User: What chemical problem does this site on the Amycolatopsis anti-sigma factor antagonist pose for a 64-residue minibinder?

Target: MSSFEPRDPVAHVDEAVEDLPGATLVRVSGELDHLTAPAFEAVALPAARQCRTRLVIDLSEVGFLTSAGIAVVLAAGTEAPGRVHVVAGTGFTRRSLEITGAQDVVRLWDTRDEALAAD

Starting binder: SDDEEWLYILSLLRQASKGMDEEFFENAIEIVENANALTEDMKELVKGWLTRRYKSFQEEKRRQ

Co-folded model of the target and the binder:
Amino acid sequence: MSSFEPRDPVAHVDEAVEDLPGATLVRVSGELDHLTAPAFEAVALPAARQCRTRLVIDLSEVGFLTSAGIAVVLAAGTEAPGRVHVVAGTGFTRRSLEITGAQDVVRLWDTRDEALAAD
Amino acid sequence: SDDEEWLYILSLLRQASKGMDEEFFENAIEIVENANALTEDMKELVKGWLTRRYKSFQEEKRRQ
């Protein structure tokens, strides 16, 4: 039985998936925490499993990221070793990824254009 | 160091995501307010998240 109303839409995560020549692009906005990470995972992991060249996860519109969101990023990197590129420009999201060592599993970029132009 | 404080705050947020009683919430807010590693904008983001998450836990308890 459903007992939950949708939360404030500003607090929800939104995802868009786009297939490009040479890359799959997943754009994410909002906050990635325990409540929203499952929605992100439902998009990111299938994308990682299906991508043949590279997966670009654009977190530039994600202002806040907790361990739940970081775990999804790392899981995507494990699914597609060497092929996951993450865009995180500045602020809390970028710093949280860096301090946890995410760059050992995925490649970090400042901008979407840089990640899409890589190699 | 700033790196150590940052990791402590990430650990605090990890614990907060599992549940927060009022005492933990109030202490977490104070820790974040006094964090030298965070800019003022980051402090507001973290406090906002803690507050929304705490309210969510309180709402879940009321429904049980």
């Amino acid at each position: 039985m459903s007992s939950f109303e949708p939360r404030d839409p500003v607090a929800h995560v939104d995802e868009a998936v786009e297939d490009l020549p040479g890359a799959t692009l997943v754009r994410v906005s909002g906050e990635l925490d325990h409540l929203t990470a499952p929605a992100f995972e439902a998009v990111a992991l299938p994308a990682a499993r299906q991508c043949r060249t590279r997966l670009v996860i654009d977190l530039s519109e994600v202002g806040f990221l907790t361990s739940a969101g970081i775990a999804v990023v790392l899981a995507a990197g494990t699914e597609a070793p060497g092929r996951v590129h993450v865009v995180a420009g500045t602020g809390f999201t970028r710093r949280s990824l860096e301090i946890t060592g995410a760059q050992d599993v995925v490649r970090l970029w400042d901008t979407r254009d840089e990640a899409l132009a890589a190699d | 160091s700033d790196d150590e404080e940052w990791l402590y705050i990430l650990s605090l947020l990890r614990q907060a995501s599992k549940g927060m009683d009022e005492e933990f919430f109030e202490n977490a807010i104070e820790i974040v307010e006094n964090a030298n590693a965070l800019t003022e904008d980051m402090k507001e983001l973290v406090k906002g998240w803690l507050t929304r998450r705490y309210k969510s836990f309180q709402e879940e308890k009321r429904r049980q």

Model: The site mixes oily and charged surfaces, so a binder must cover the first without stranding the second away from water. The target presents F92, R95, S96 and I99 on a helix, and E31, D33, H34, L35, F64 and T66 on loops. The binder meets them with helices 1 and 3.

Every structure and outcome here reflects a computed view of the interface, not a laboratory measurement. Each mutant changes the best binder so far, called the template, and is compared with it.

User: Binder W49, on helix 3, hydrogen-bonds to target D33 and rests against F64 and T66. In which direction does W49Y push binding?

Model: Nowhere; predicted binding stays about level, and the template stands. Tyrosine keeps the hydrogen bond and touches target E31 and F64, so either polar aromatic seems to serve. Elsewhere, binder K18 reaches target H34, and binder R53 forms a salt bridge with target D33.

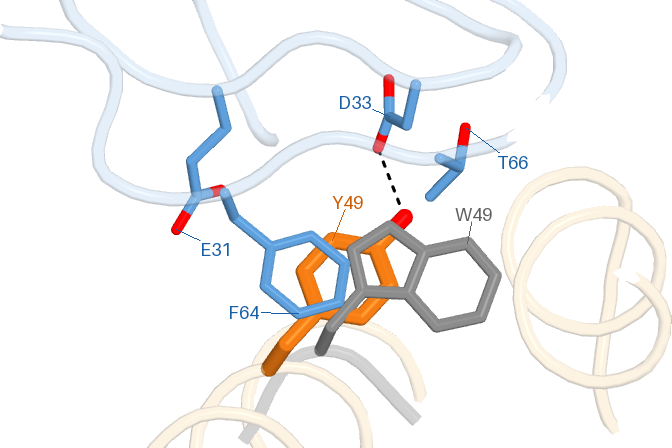
W49Y beside target E31, D33, F64 and T66, with the old side chain gray, the new one orange and target residues blue. Dashes in these pictures mark polar contacts in a single prediction; only those that persist from model to model count as bonds in the text.

User: Binder L10 lies against target S96, while binder R14 grazes target S67 and binder L45 grazes target G63 and F64. Do L10F, R14I and L45F together hurt binding?

Model: Yes, predicted binding suffers greatly. No reliable pose emerges. The larger rings may crowd the interface, but the three changes cannot be separated.

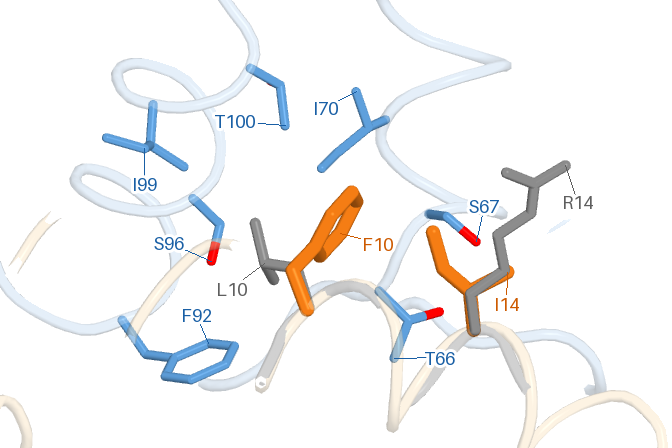
L10F and R14I laid onto the template's pose, near target S67, F92 and S96.

User: On helix 1, binder D3 forms a salt bridge with target R95 and touches I99; binder S56 has no lasting contact. Does the D3V, S56V mutant show enhanced affinity over the template?

Model: No, its predicted affinity is comparable, and it is not adopted. V3 still touches target I99, and V56 stays clear. The lost salt bridge appears dispensable in this mutant.

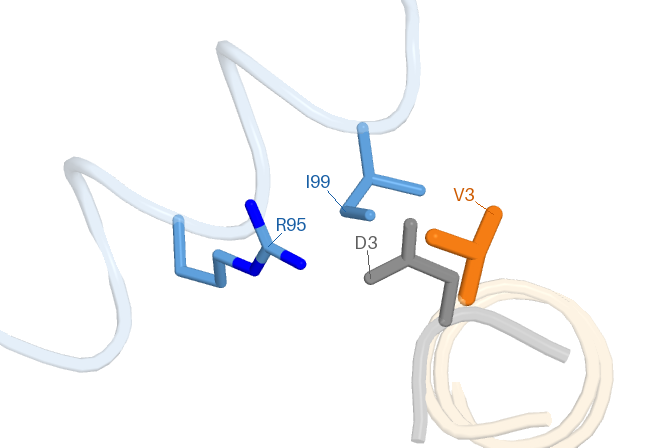
D3V beside target R95 and I99.

User: Characterise the effect of L10F, L45Q and E59D. Binder L10 meets target S96, L45 only skims the target, and E59 makes no steady contact.

Model: Unfavourable: modelled binding suffers, and the pose is uncertain. Both mutants containing L10F lose ground, which suggests limited room at that helix 1 position, though neither isolates the change.

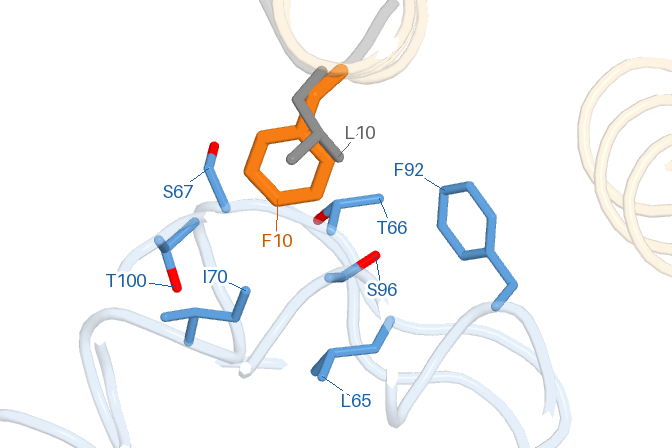
L10F near target T66, F92 and S96.

User: Binder W6, on helix 1, covers target F92, R95 and I99; binder V46, on helix 3, touches target F64 and F92. Would W6L with V46M be a stronger or a weaker candidate?

Model: Much weaker, the prediction suggests, with no dependable placement on the target. Leucine may cover too little surface, or methionine may be too long for valine's space.

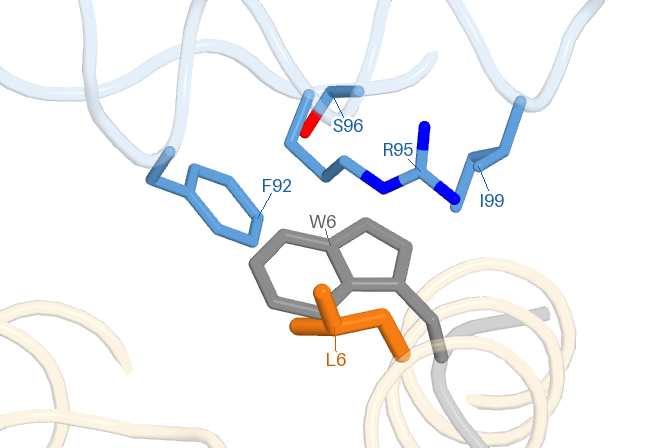
W6L beside target F92, R95, S96 and I99.

User: In which direction does W6K alone push binding, replacing the ring against target F92, R95 and I99?

Model: Steeply downward in the prediction, which finds no settled pose. Lysine probably puts a positive charge beside target R95 and oily side chains, while removing a broad packing surface.

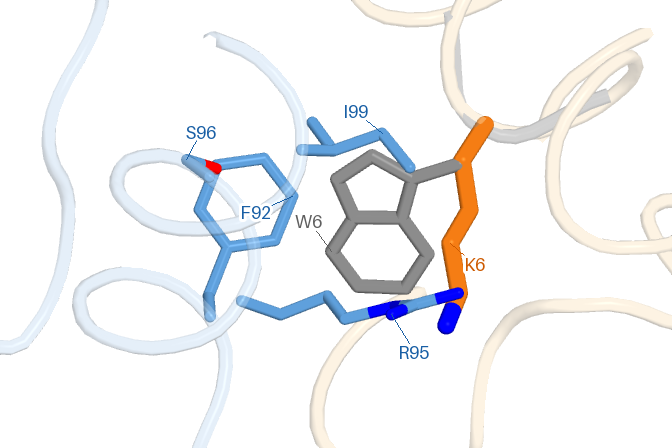
W6K laid onto the template's pose, with target F92, R95, S96 and I99.

User: Does W6F, at that same patch, hurt binding?

Model: No, it helps predicted binding greatly, and this mutant becomes the template. F6 keeps target F92, R95 and I99 and adds S96. The smaller, wholly nonpolar ring probably sits more snugly against the target helix.

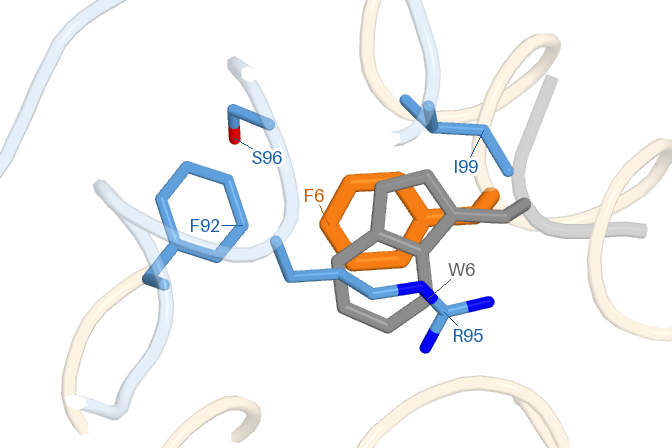
W6F among target F92, R95, S96 and I99.

User: Binder F6 now occupies that patch, and binder M42, on helix 3, touches target G91 and F92. Does F6L with M42E enhance affinity?

Model: No, predicted affinity is diminished. The pose shifts, L6 misses target S96, and binder D3 loses its salt bridge to target R95. E42 pairs with that arginine instead and hydrogen-bonds to the backbone of target F92. These polar gains apparently do not repay the losses, though either change could be responsible.

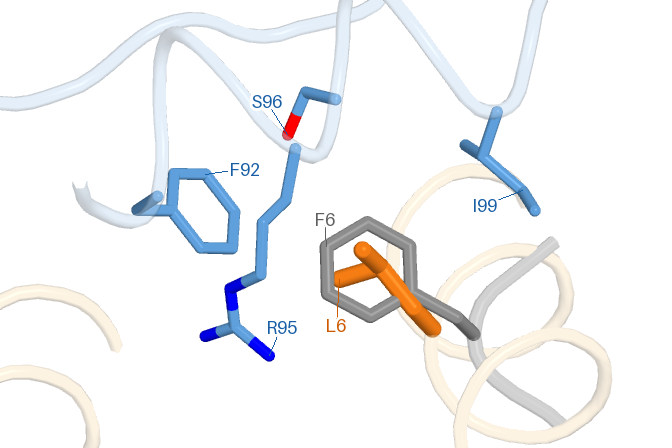
F6L beside target F92, R95, S96 and I99.

User: Binder L13, on helix 1, rests on target F64, while binder E44 has no stable partner on the target. Characterise the effect of L13Y with E44R.

Model: Very unfavourable: computed binding falls sharply, leaving no trustworthy pose. Tyrosine may be too bulky here, although the charge reversal at 44 could also matter.

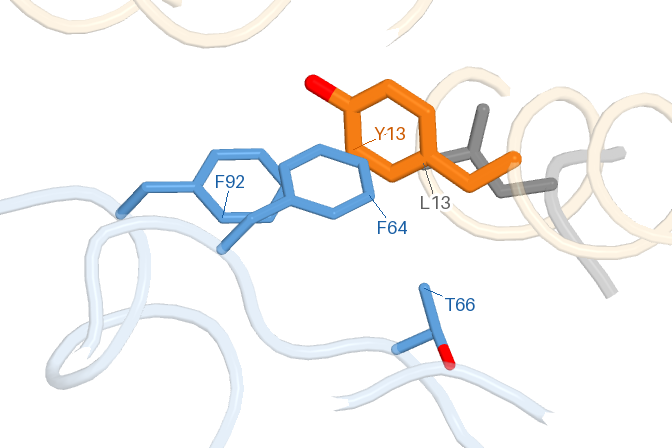
L13Y near target F64, T66 and F92.

User: Would L13F alone, replacing the leucine against target F64, make a stronger or a weaker candidate?

Model: A far weaker one, by prediction. F13 touches target F64, T66 and F92, but binder L10 loses target S96. The ring may prop helix 1 away from the target, so extra local contact need not improve the overall fit.

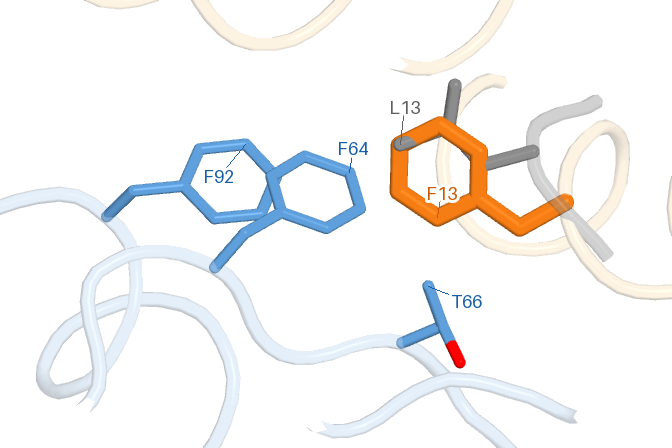
L13F beside target F64, T66 and F92.

User: Binder F6 sits against target F92, R95, S96 and I99, and binder M42 against target G91 and F92. Which way do F6Y and M42F push binding?

Model: Far downward, as modelled, with no clear bound arrangement. Burying tyrosine's hydroxyl could be costly, or a rigid ring may not fit where flexible methionine does.

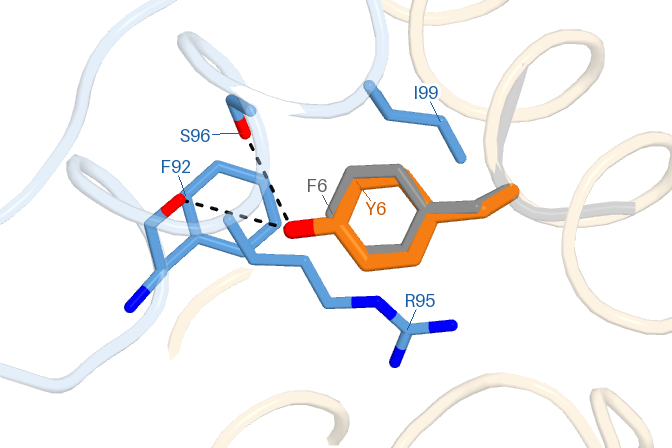
F6Y among target F92, R95, S96 and I99.

User: Do D3P, F6V and E44H hurt binding? Binder D3 and F6 share target R95 and I99, while binder E44 lies off the interface.

Model: Yes, they are predicted to hurt it badly, and the pose is unresolved. Valine probably cannot fill the ring's space, and proline might alter the start of helix 1, but no change is isolated.

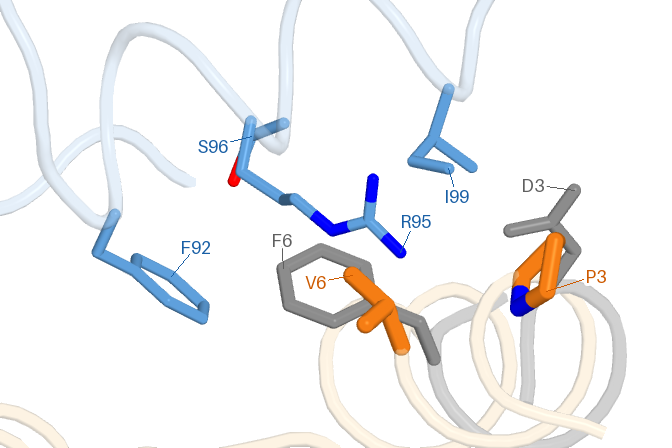
F6V and D3P near target F92, R95, S96 and I99.

User: Binder F6 contacts the target helix, binder S17 brushes target H34, and binder G48 has no regular contact. Does the F6I, S17N, G48V mutant show enhanced affinity?

Model: No, expected affinity is greatly diminished, and no convincing complex appears. Isoleucine lacks the flat face that seems to suit position 6, though the other changes may contribute.

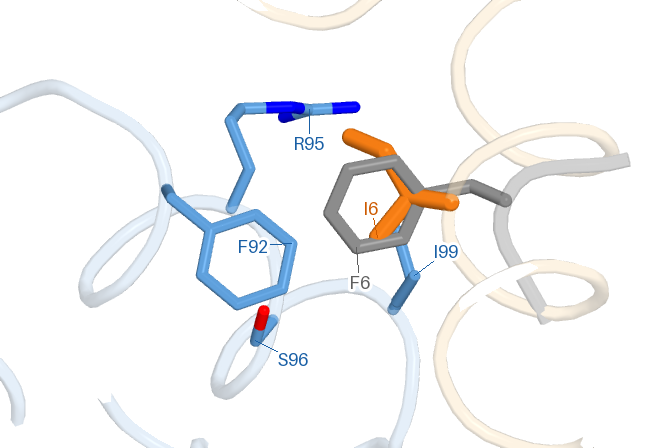
F6I beside target F92, R95, S96 and I99.

User: Binder K18 on helix 1, D21 in a loop and S56 on helix 3 all lack steady target contacts. Characterise the effect of K18F, D21T and S56E.

Model: Favourable: predicted binding improves, and all three enter the template. F18 lies against target H34, E56 just reaches target L35, and T21 stays clear. Wider coverage of that target loop may help, but no single change can take the credit.

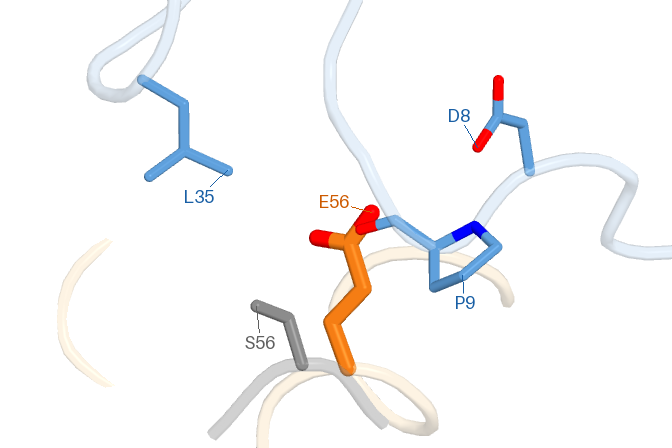
S56E with target D8, P9 and L35.

User: Binder D3 pairs with target R95 and touches I99; binder E44 remains off the interface. Would D3F with E44R be a stronger or a weaker candidate?

Model: Much weaker, it seems from the prediction. F3 keeps target I99 without the salt bridge, R44 makes no lasting contact, and binder A37 loses a backbone hydrogen bond to target R95. Since the D3V mutant tolerates losing the bridge, the ring's bulk or E44R is a likelier cause.

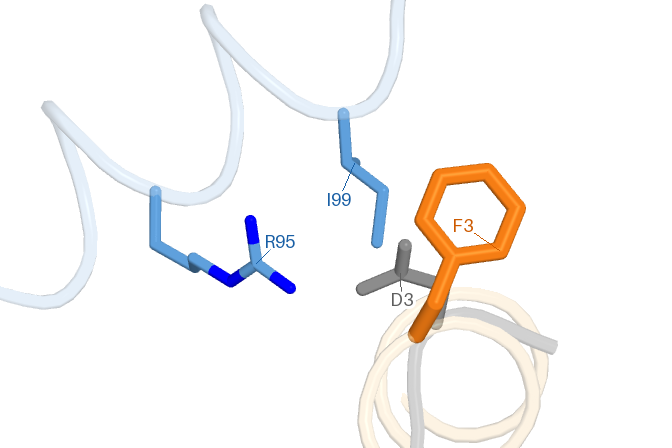
D3F beside target R95 and I99.

User: Binder F6 and L10 both touch target F92 and S96 in this template. In which direction do F6Y and L10Y push binding?

Model: Sharply downward in the prediction, with no credible pose. Two added hydroxyls and extra bulk at 10 may be more than this largely nonpolar patch accommodates.

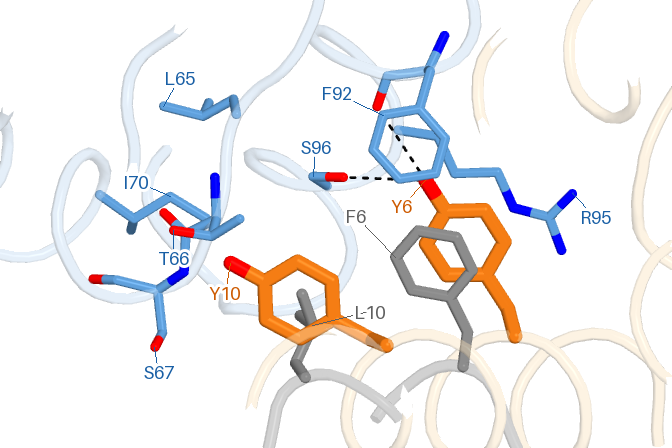
F6Y and L10Y near target T66, F92, R95 and S96.

User: Binder L7, on helix 1, touches target I99, while binder F57, on helix 3, has no consistent contact. Do L7F and F57H hurt binding?

Model: No, they help predicted binding, and both join the template. F7 still meets target I99, and H57 stays clear. Binder W49 gains target H34 and T66, and binder R53 forms a salt bridge with target D33. Meanwhile, binder F18 leaves target H34, and binder V46 leaves target F64. The ring at 7 may cover I99 better, but these mixed contacts do not settle the cause.

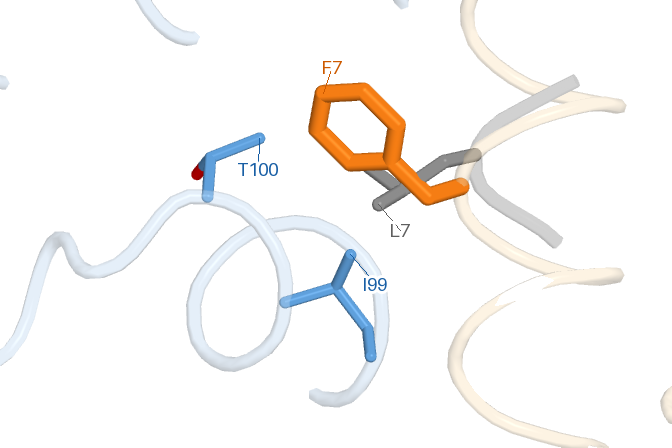
L7F beside target I99 and T100.

User: Which design comes out best overall?

Model: The one carrying W6F, L7F, K18F, D21T, S56E and F57H. It is predicted to bind far better than the start, with a confidently modelled interface.

Final binder: SDDEEFFYILSLLRQASFGMTEEFFENAIEIVENANALTEDMKELVKGWLTRRYKEHQEEKRRQ

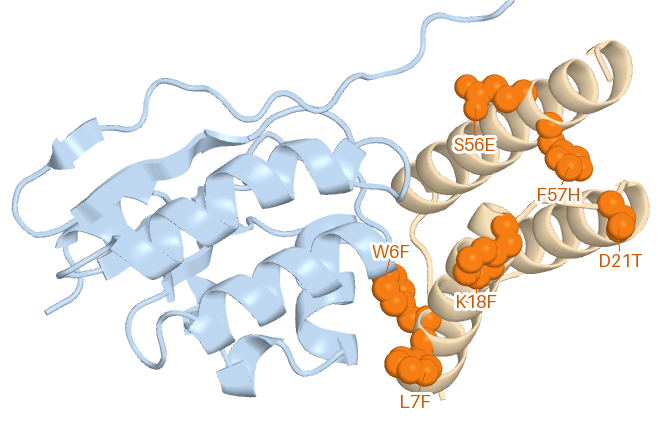
The whole final complex, with the target pale blue, the binder pale orange and side chains that differ from the start as orange spheres.

User: What does this target want from a binder?

Model: The predictions favour a closely fitted nonpolar core, above all phenylalanine at binder position 6 against target F92, R95, S96 and I99. Around it, the binder keeps leucines at 10 and 13, M42 and V46 against target F92, and F7 against target I99, although F7's benefit is seen only alongside F57H.

At the polar edge, binder position 49 accepts tryptophan or tyrosine, each hydrogen-bonding to target D33. Binder R52 and R53 pair with target E31 and D33, respectively. Target R95 meets the backbone of binder A37 and the seemingly replaceable charge of binder D3.

The clearest things to avoid are lysine at 6 and an aromatic ring at 13. With less certainty, because other changes accompany them, the predictions also disfavour rings at 3, 10 or 42, and tyrosine or smaller aliphatic side chains at 6.